Engineer: The target is the sigma24-like specialized sigma subunit of DNA-directed RNA polymerase from Actinomycetes.

Target sequence: MRDEAGFTDFVHDRSTALLRTAVLLVGGDRGHAEDLLQGVLERMYVRWARIEGPPEAYARRALAHAAVNRWRSRRRRPPEQPLRDPDPGGAAPGDGAATVDLRDALVRALLTLPPRQRAVLVLRYLDDLPEDEVARALGCSVGTVKSQASRGLSRLRDRSAHLEISTGGTR

Starting nanobody, numbered sequentially along the chain: QVQLVETGGGLVQPGGSLRLSCTASGFTPRKRMVTWYRQAPGKQRELVAVITNKDGYTNYTDSVRGRFTISRDNTKNMVYLQMNSLKPEDTAVYYCNVLLYFSWGQGTQVTVSS

Analyst: All structures and binding outcomes here are computed predictions, not measurements.

Engineer: Is the binder worse after Arg32Val/Asn53Phe?

Analyst: Yes, it is predicted to bind worse, with no reliable pose. In CDR1, Arg32 forms a salt bridge with target Glu34, which valine cannot replace. In CDR2, Asn53 makes a backbone hydrogen bond to target Glu42. Either change could be responsible.

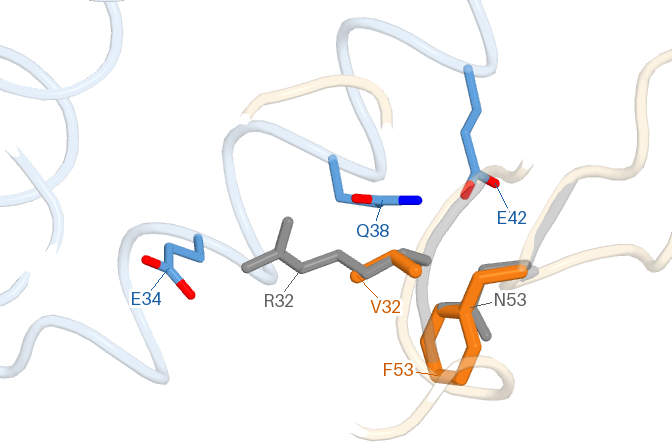
Arg32Val/Asn53Phe on the earlier pose near target Glu34, Gln38 and Glu42, with old side chains gray, new ones orange and target residues blue. Dashes in these pictures mark polar contacts in a single prediction; the description keeps to bonds found in a majority of the models.

Engineer: How does Asn53His/Leu99Ser alter the interaction?

Analyst: The predicted interaction is diminished, and the pose becomes uncertain. Leu99 in CDR3 rests against target Val11, Gln38 and Leu41. Small, polar serine probably covers that largely hydrophobic patch poorly, though His53 may contribute.

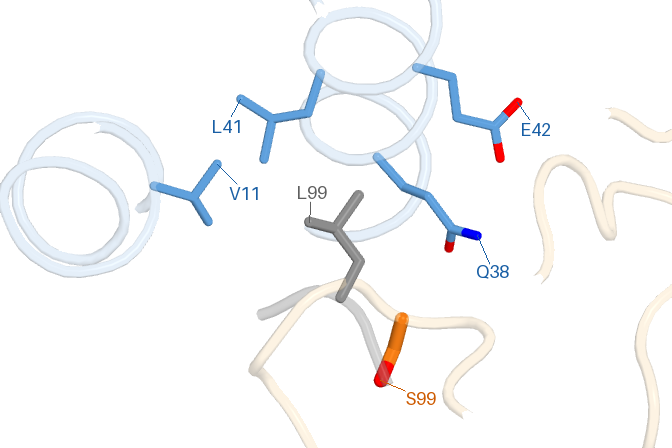
Leu99Ser with target Val11, Gln38, Leu41 and Glu42.

Engineer: Does binding rise after Lys31Met/Met33Phe?

Analyst: No, predicted binding falls sharply, without a dependable pose. In CDR1, Lys31 only grazes target Gln38, while Met33 lies against target Glu42 and Tyr45. A rigid ring may not fit where flexible methionine does.

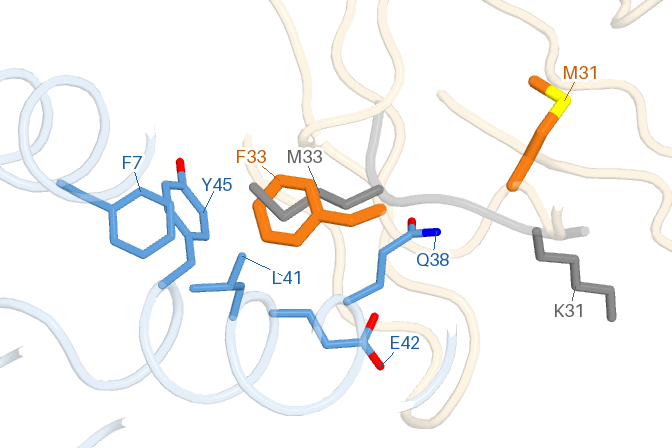
Lys31Met/Met33Phe with target Phe7, Gln38, Glu42 and Tyr45.

Engineer: Is Lys31Met/Lys54Tyr favourable or unfavourable?

Analyst: Favourable, by prediction, so this becomes the working design. Tyr54 keeps the backbone hydrogen bond to target Glu42, adds packing against Glu42 and Arg43, and hydrogen-bonds to Arg47. The pose shifts, and binder Arg32 trades target Glu34 for Asp35. Met31 still only grazes the target, so tyrosine is the likelier contributor, and Phe33 the likelier problem in the previous mutant.

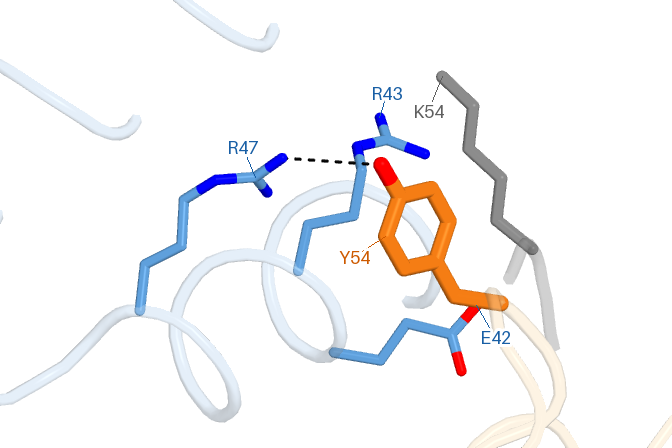
Lys54Tyr with target Glu42, Arg43 and Arg47.

Engineer: What is the effect of Arg32Ser/Leu100Gly?

Analyst: Unfavourable: predicted binding suffers greatly, and no trustworthy pose emerges. Arg32 now bridges target Asp35 and Glu42, while Leu100 in CDR3 covers target Glu34, Leu37 and Gln38. The mutant strips away both charge pairing and packing.

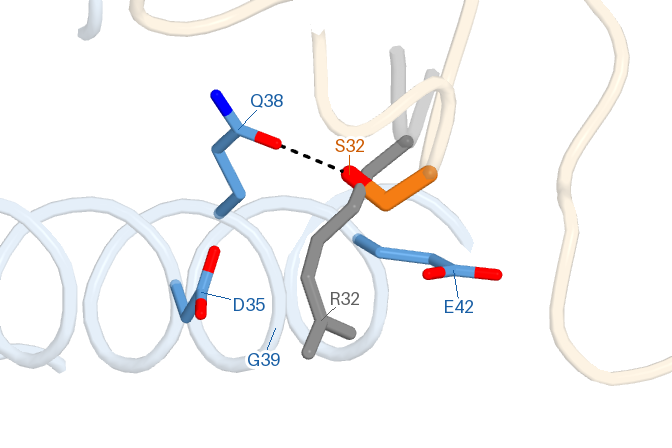
Arg32Ser with target Asp35, Gln38, Gly39 and Glu42.

Engineer: Is Pro29Asn a worse binder than the working design?

Analyst: No, it is predicted to bind better, and is carried forward. Pro29 in CDR1 merely brushes target Gly31 and Glu34. Asparagine hydrogen-bonds to the Gly31 backbone, which plausibly explains the gain, since proline has no donor to offer.

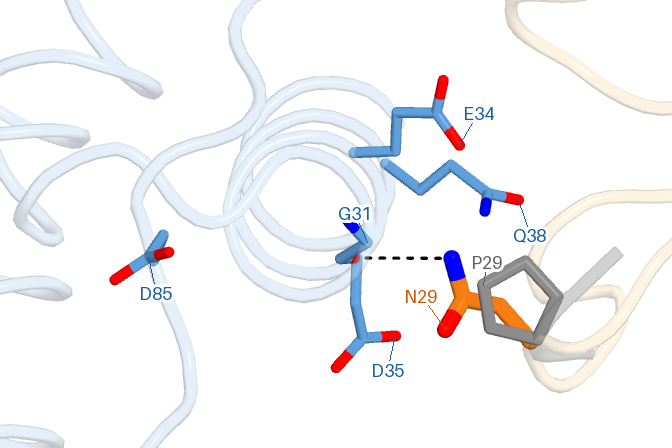
Pro29Asn with target Gly31, Glu34 and Asp35.

Engineer: How does Met33Leu/Leu100His alter the interaction?

Analyst: It is diminished in the prediction. Leu33 keeps methionine's contacts with target Phe7, Glu42 and Tyr45. His100, however, leaves leucine's patch around target Leu37 and only skims Thr8, Val11 and His12. That lost packing may be the cost.

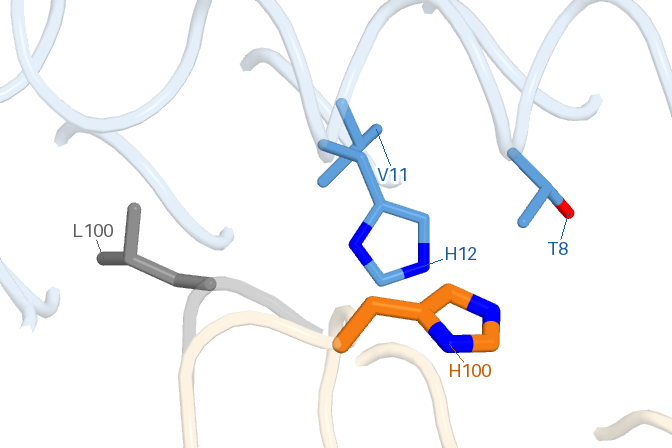
Leu100His near target Thr8, Val11 and His12, with the old binder laid onto the new pose.

Engineer: Does binding rise after Leu100Pro?

Analyst: No, predicted binding stays about flat, so the working design stands. Proline keeps target Glu34 and Leu37, loses Gln38, and gains a backbone hydrogen bond to Ser15. Gains and losses seem to cancel.

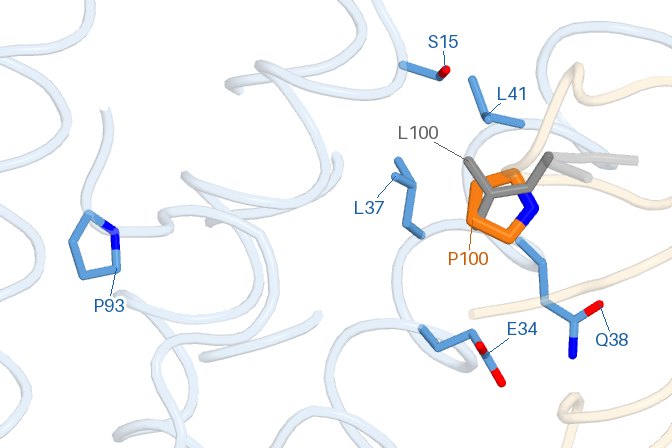
Leu100Pro with target Ser15, Glu34, Leu37 and Gln38.

Engineer: Is Asn53Lys/Tyr54Glu favourable or unfavourable?

Analyst: Neither; the prediction looks neutral, and it is not kept. Glu54 swaps tyrosine's packing for a salt bridge with target Arg43, but sits near the like-charged Glu42. Lys53 loses the backbone bond to target Glu42, and the pose shifts. The new attraction may just offset these costs.

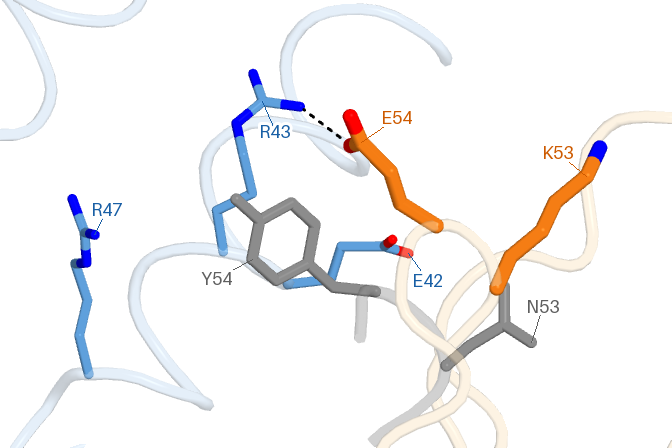
Asn53Lys/Tyr54Glu with target Glu42, Arg43 and Arg47.

Engineer: What is the effect of Asn29Ser/Arg30Thr?

Analyst: Unfavourable: modelled binding suffers. Thr30 gains a backbone hydrogen bond to target Gln38, which arginine hardly reaches. But Ser29 loses the bond to target Gly31, perhaps because it is too short.

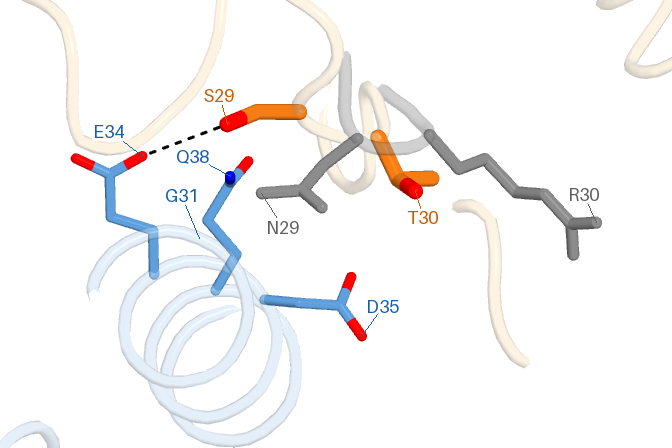
Asn29Ser/Arg30Thr with target Gly31, Glu34, Asp35 and Gln38.

Engineer: Is the binder worse after Met31Thr/Arg32His?

Analyst: Yes, it is predicted to bind far worse. Thr31 gives up only a marginal contact. His32 retains packing against target Gln38 but loses the salt bridges to Asp35 and Glu42. Shorter and mostly uncharged, histidine is the likelier cause.

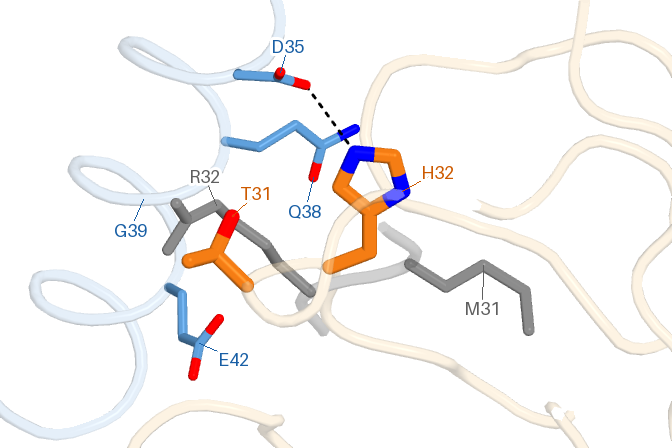
Met31Thr/Arg32His with target Asp35, Gln38, Gly39 and Glu42.

Engineer: How does Asn29Leu alter the interaction?

Analyst: The predicted interaction is greatly diminished. Leucine's side chain cannot hydrogen-bond to target Gly31 and finds no lasting contact. The pose shifts, and binder Arg32 loses its bridge to target Asp35. This suggests Asn29 helps position CDR1.

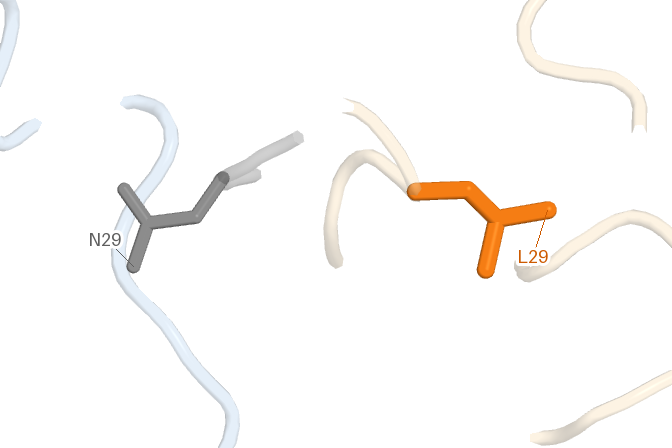
Asn29Leu, with the old binder laid onto the new pose and no target residue close enough to draw.

Engineer: Does binding rise after Tyr57Met/Leu100His?

Analyst: No, it is predicted to fall steeply. Met57 in CDR2 keeps target Tyr45 and Val46 but loses tyrosine's hydrogen bond and packing with Arg2. This time His100 retains leucine's contacts. Some packing elsewhere disappears too, but the contacts do not fully explain so large a drop.

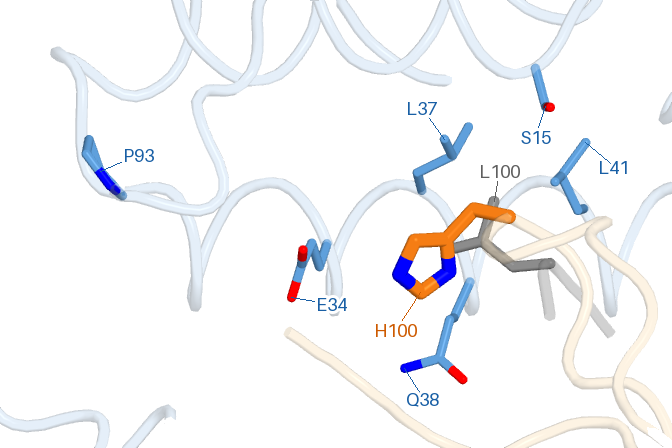
Leu100His with target Glu34, Leu37 and Gln38.

Engineer: Is Tyr54Asp/Leu99Phe favourable or unfavourable?

Analyst: Unfavourable, as modelled. Asp54 loses target Arg43 and puts a negative charge beside Glu42, without the salt bridge glutamate makes. Phe99 keeps target Phe7 and adds Thr8, but loses Val11, Leu41 and Glu42, perhaps through excess bulk. Either could hurt.

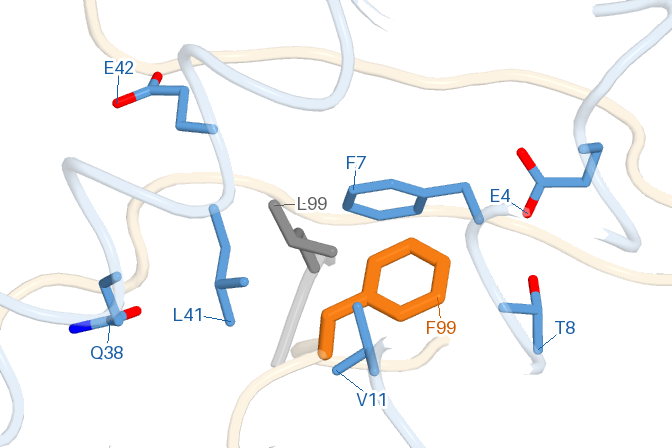
Leu99Phe with target Phe7, Thr8, Val11, Leu41 and Glu42.

Engineer: What is the effect of Asp55Glu/Leu100Pro?

Analyst: Favourable: predicted binding improves, giving a new working design. Asp55 in CDR2 scarcely meets target Val46, whereas the longer glutamate reaches Arg47 for a salt bridge. Pro100 again bonds through its backbone to target Ser15 and rests on Leu37. Since proline alone is neutral, Glu55 probably supplies the gain.

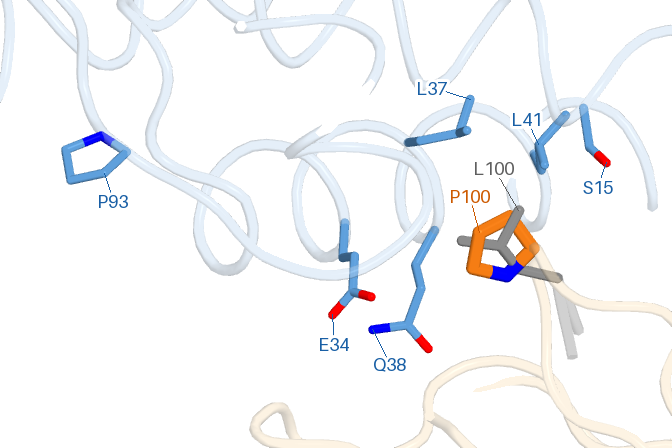
Leu100Pro with target Ser15, Glu34 and Leu37.

Engineer: Is the binder worse after Asn53Ile/Asn59Gln?

Analyst: Yes, it is expected to bind worse. Ile53 keeps the backbone bond to target Glu42, and Gln59 adds a hydrogen bond to Tyr45 where asparagine has no stable contact. However, binder Arg32 loses its bridge to target Glu42, and binder Glu55 approaches that same acid. Trading attraction for repulsion may outweigh the new bond.

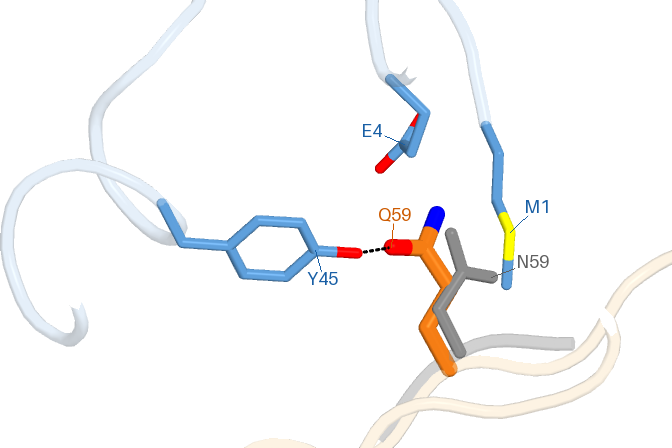
Asn59Gln with target Met1, Glu4 and Tyr45.

Engineer: How does Thr52Lys/Asn53His alter the interaction?

Analyst: It is greatly diminished in the prediction, with no convincing pose. Thr52 in CDR2 nestles against target Glu42, Tyr45 and Val46, where lysine may be too long. His53 could also disturb the neighbouring backbone bond to target Glu42.

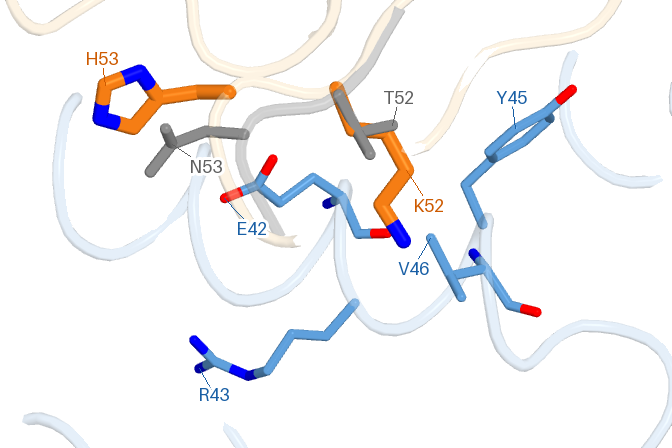
Thr52Lys/Asn53His on the earlier pose near target Glu42, Arg43, Tyr45 and Val46.

Engineer: Which design is best overall?

Analyst: The one carrying Pro29Asn/Lys31Met/Lys54Tyr/Asp55Glu/Leu100Pro. It is predicted to bind far better than the start, with a confidently modelled interface.

Final sequence: QVQLVETGGGLVQPGGSLRLSCTASGFTNRMRMVTWYRQAPGKQRELVAVITNYEGYTNYTDSVRGRFTISRDNTKNMVYLQMNSLKPEDTAVYYCNVLPYFSWGQGTQVTVSS

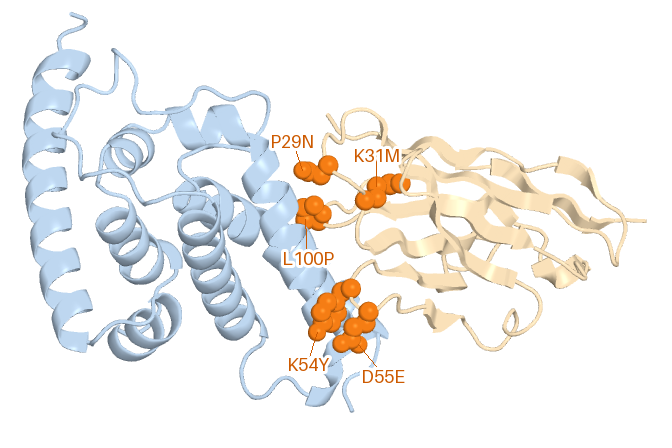
The final complex, target pale blue and binder pale orange, with side chains that differ from the start as orange spheres.

Engineer: What does this target want from a binder?

Analyst: The predictions favour polar partners along its helical face. In the binder, that means asparagine at 29 for target Gly31, arginine at 32 for Asp35 and Glu42, and glutamate at 55 for Arg47. Binder Tyr54 packs against target Arg43, and the backbone at 53 and 54 holds Glu42.

They also favour well-fitted packing. Binder Met33, Thr52 and Tyr57 gather around target Tyr45, Leu99 covers Phe7, Val11 and Leu41, and proline or leucine at 100 covers Leu37.

They argue against leucine at binder position 29 and, less certainly because those changes come in pairs, against replacing Arg32 or Leu99, adding bulk at 33 or 52, or placing an uncompensated negative charge beside target Glu42.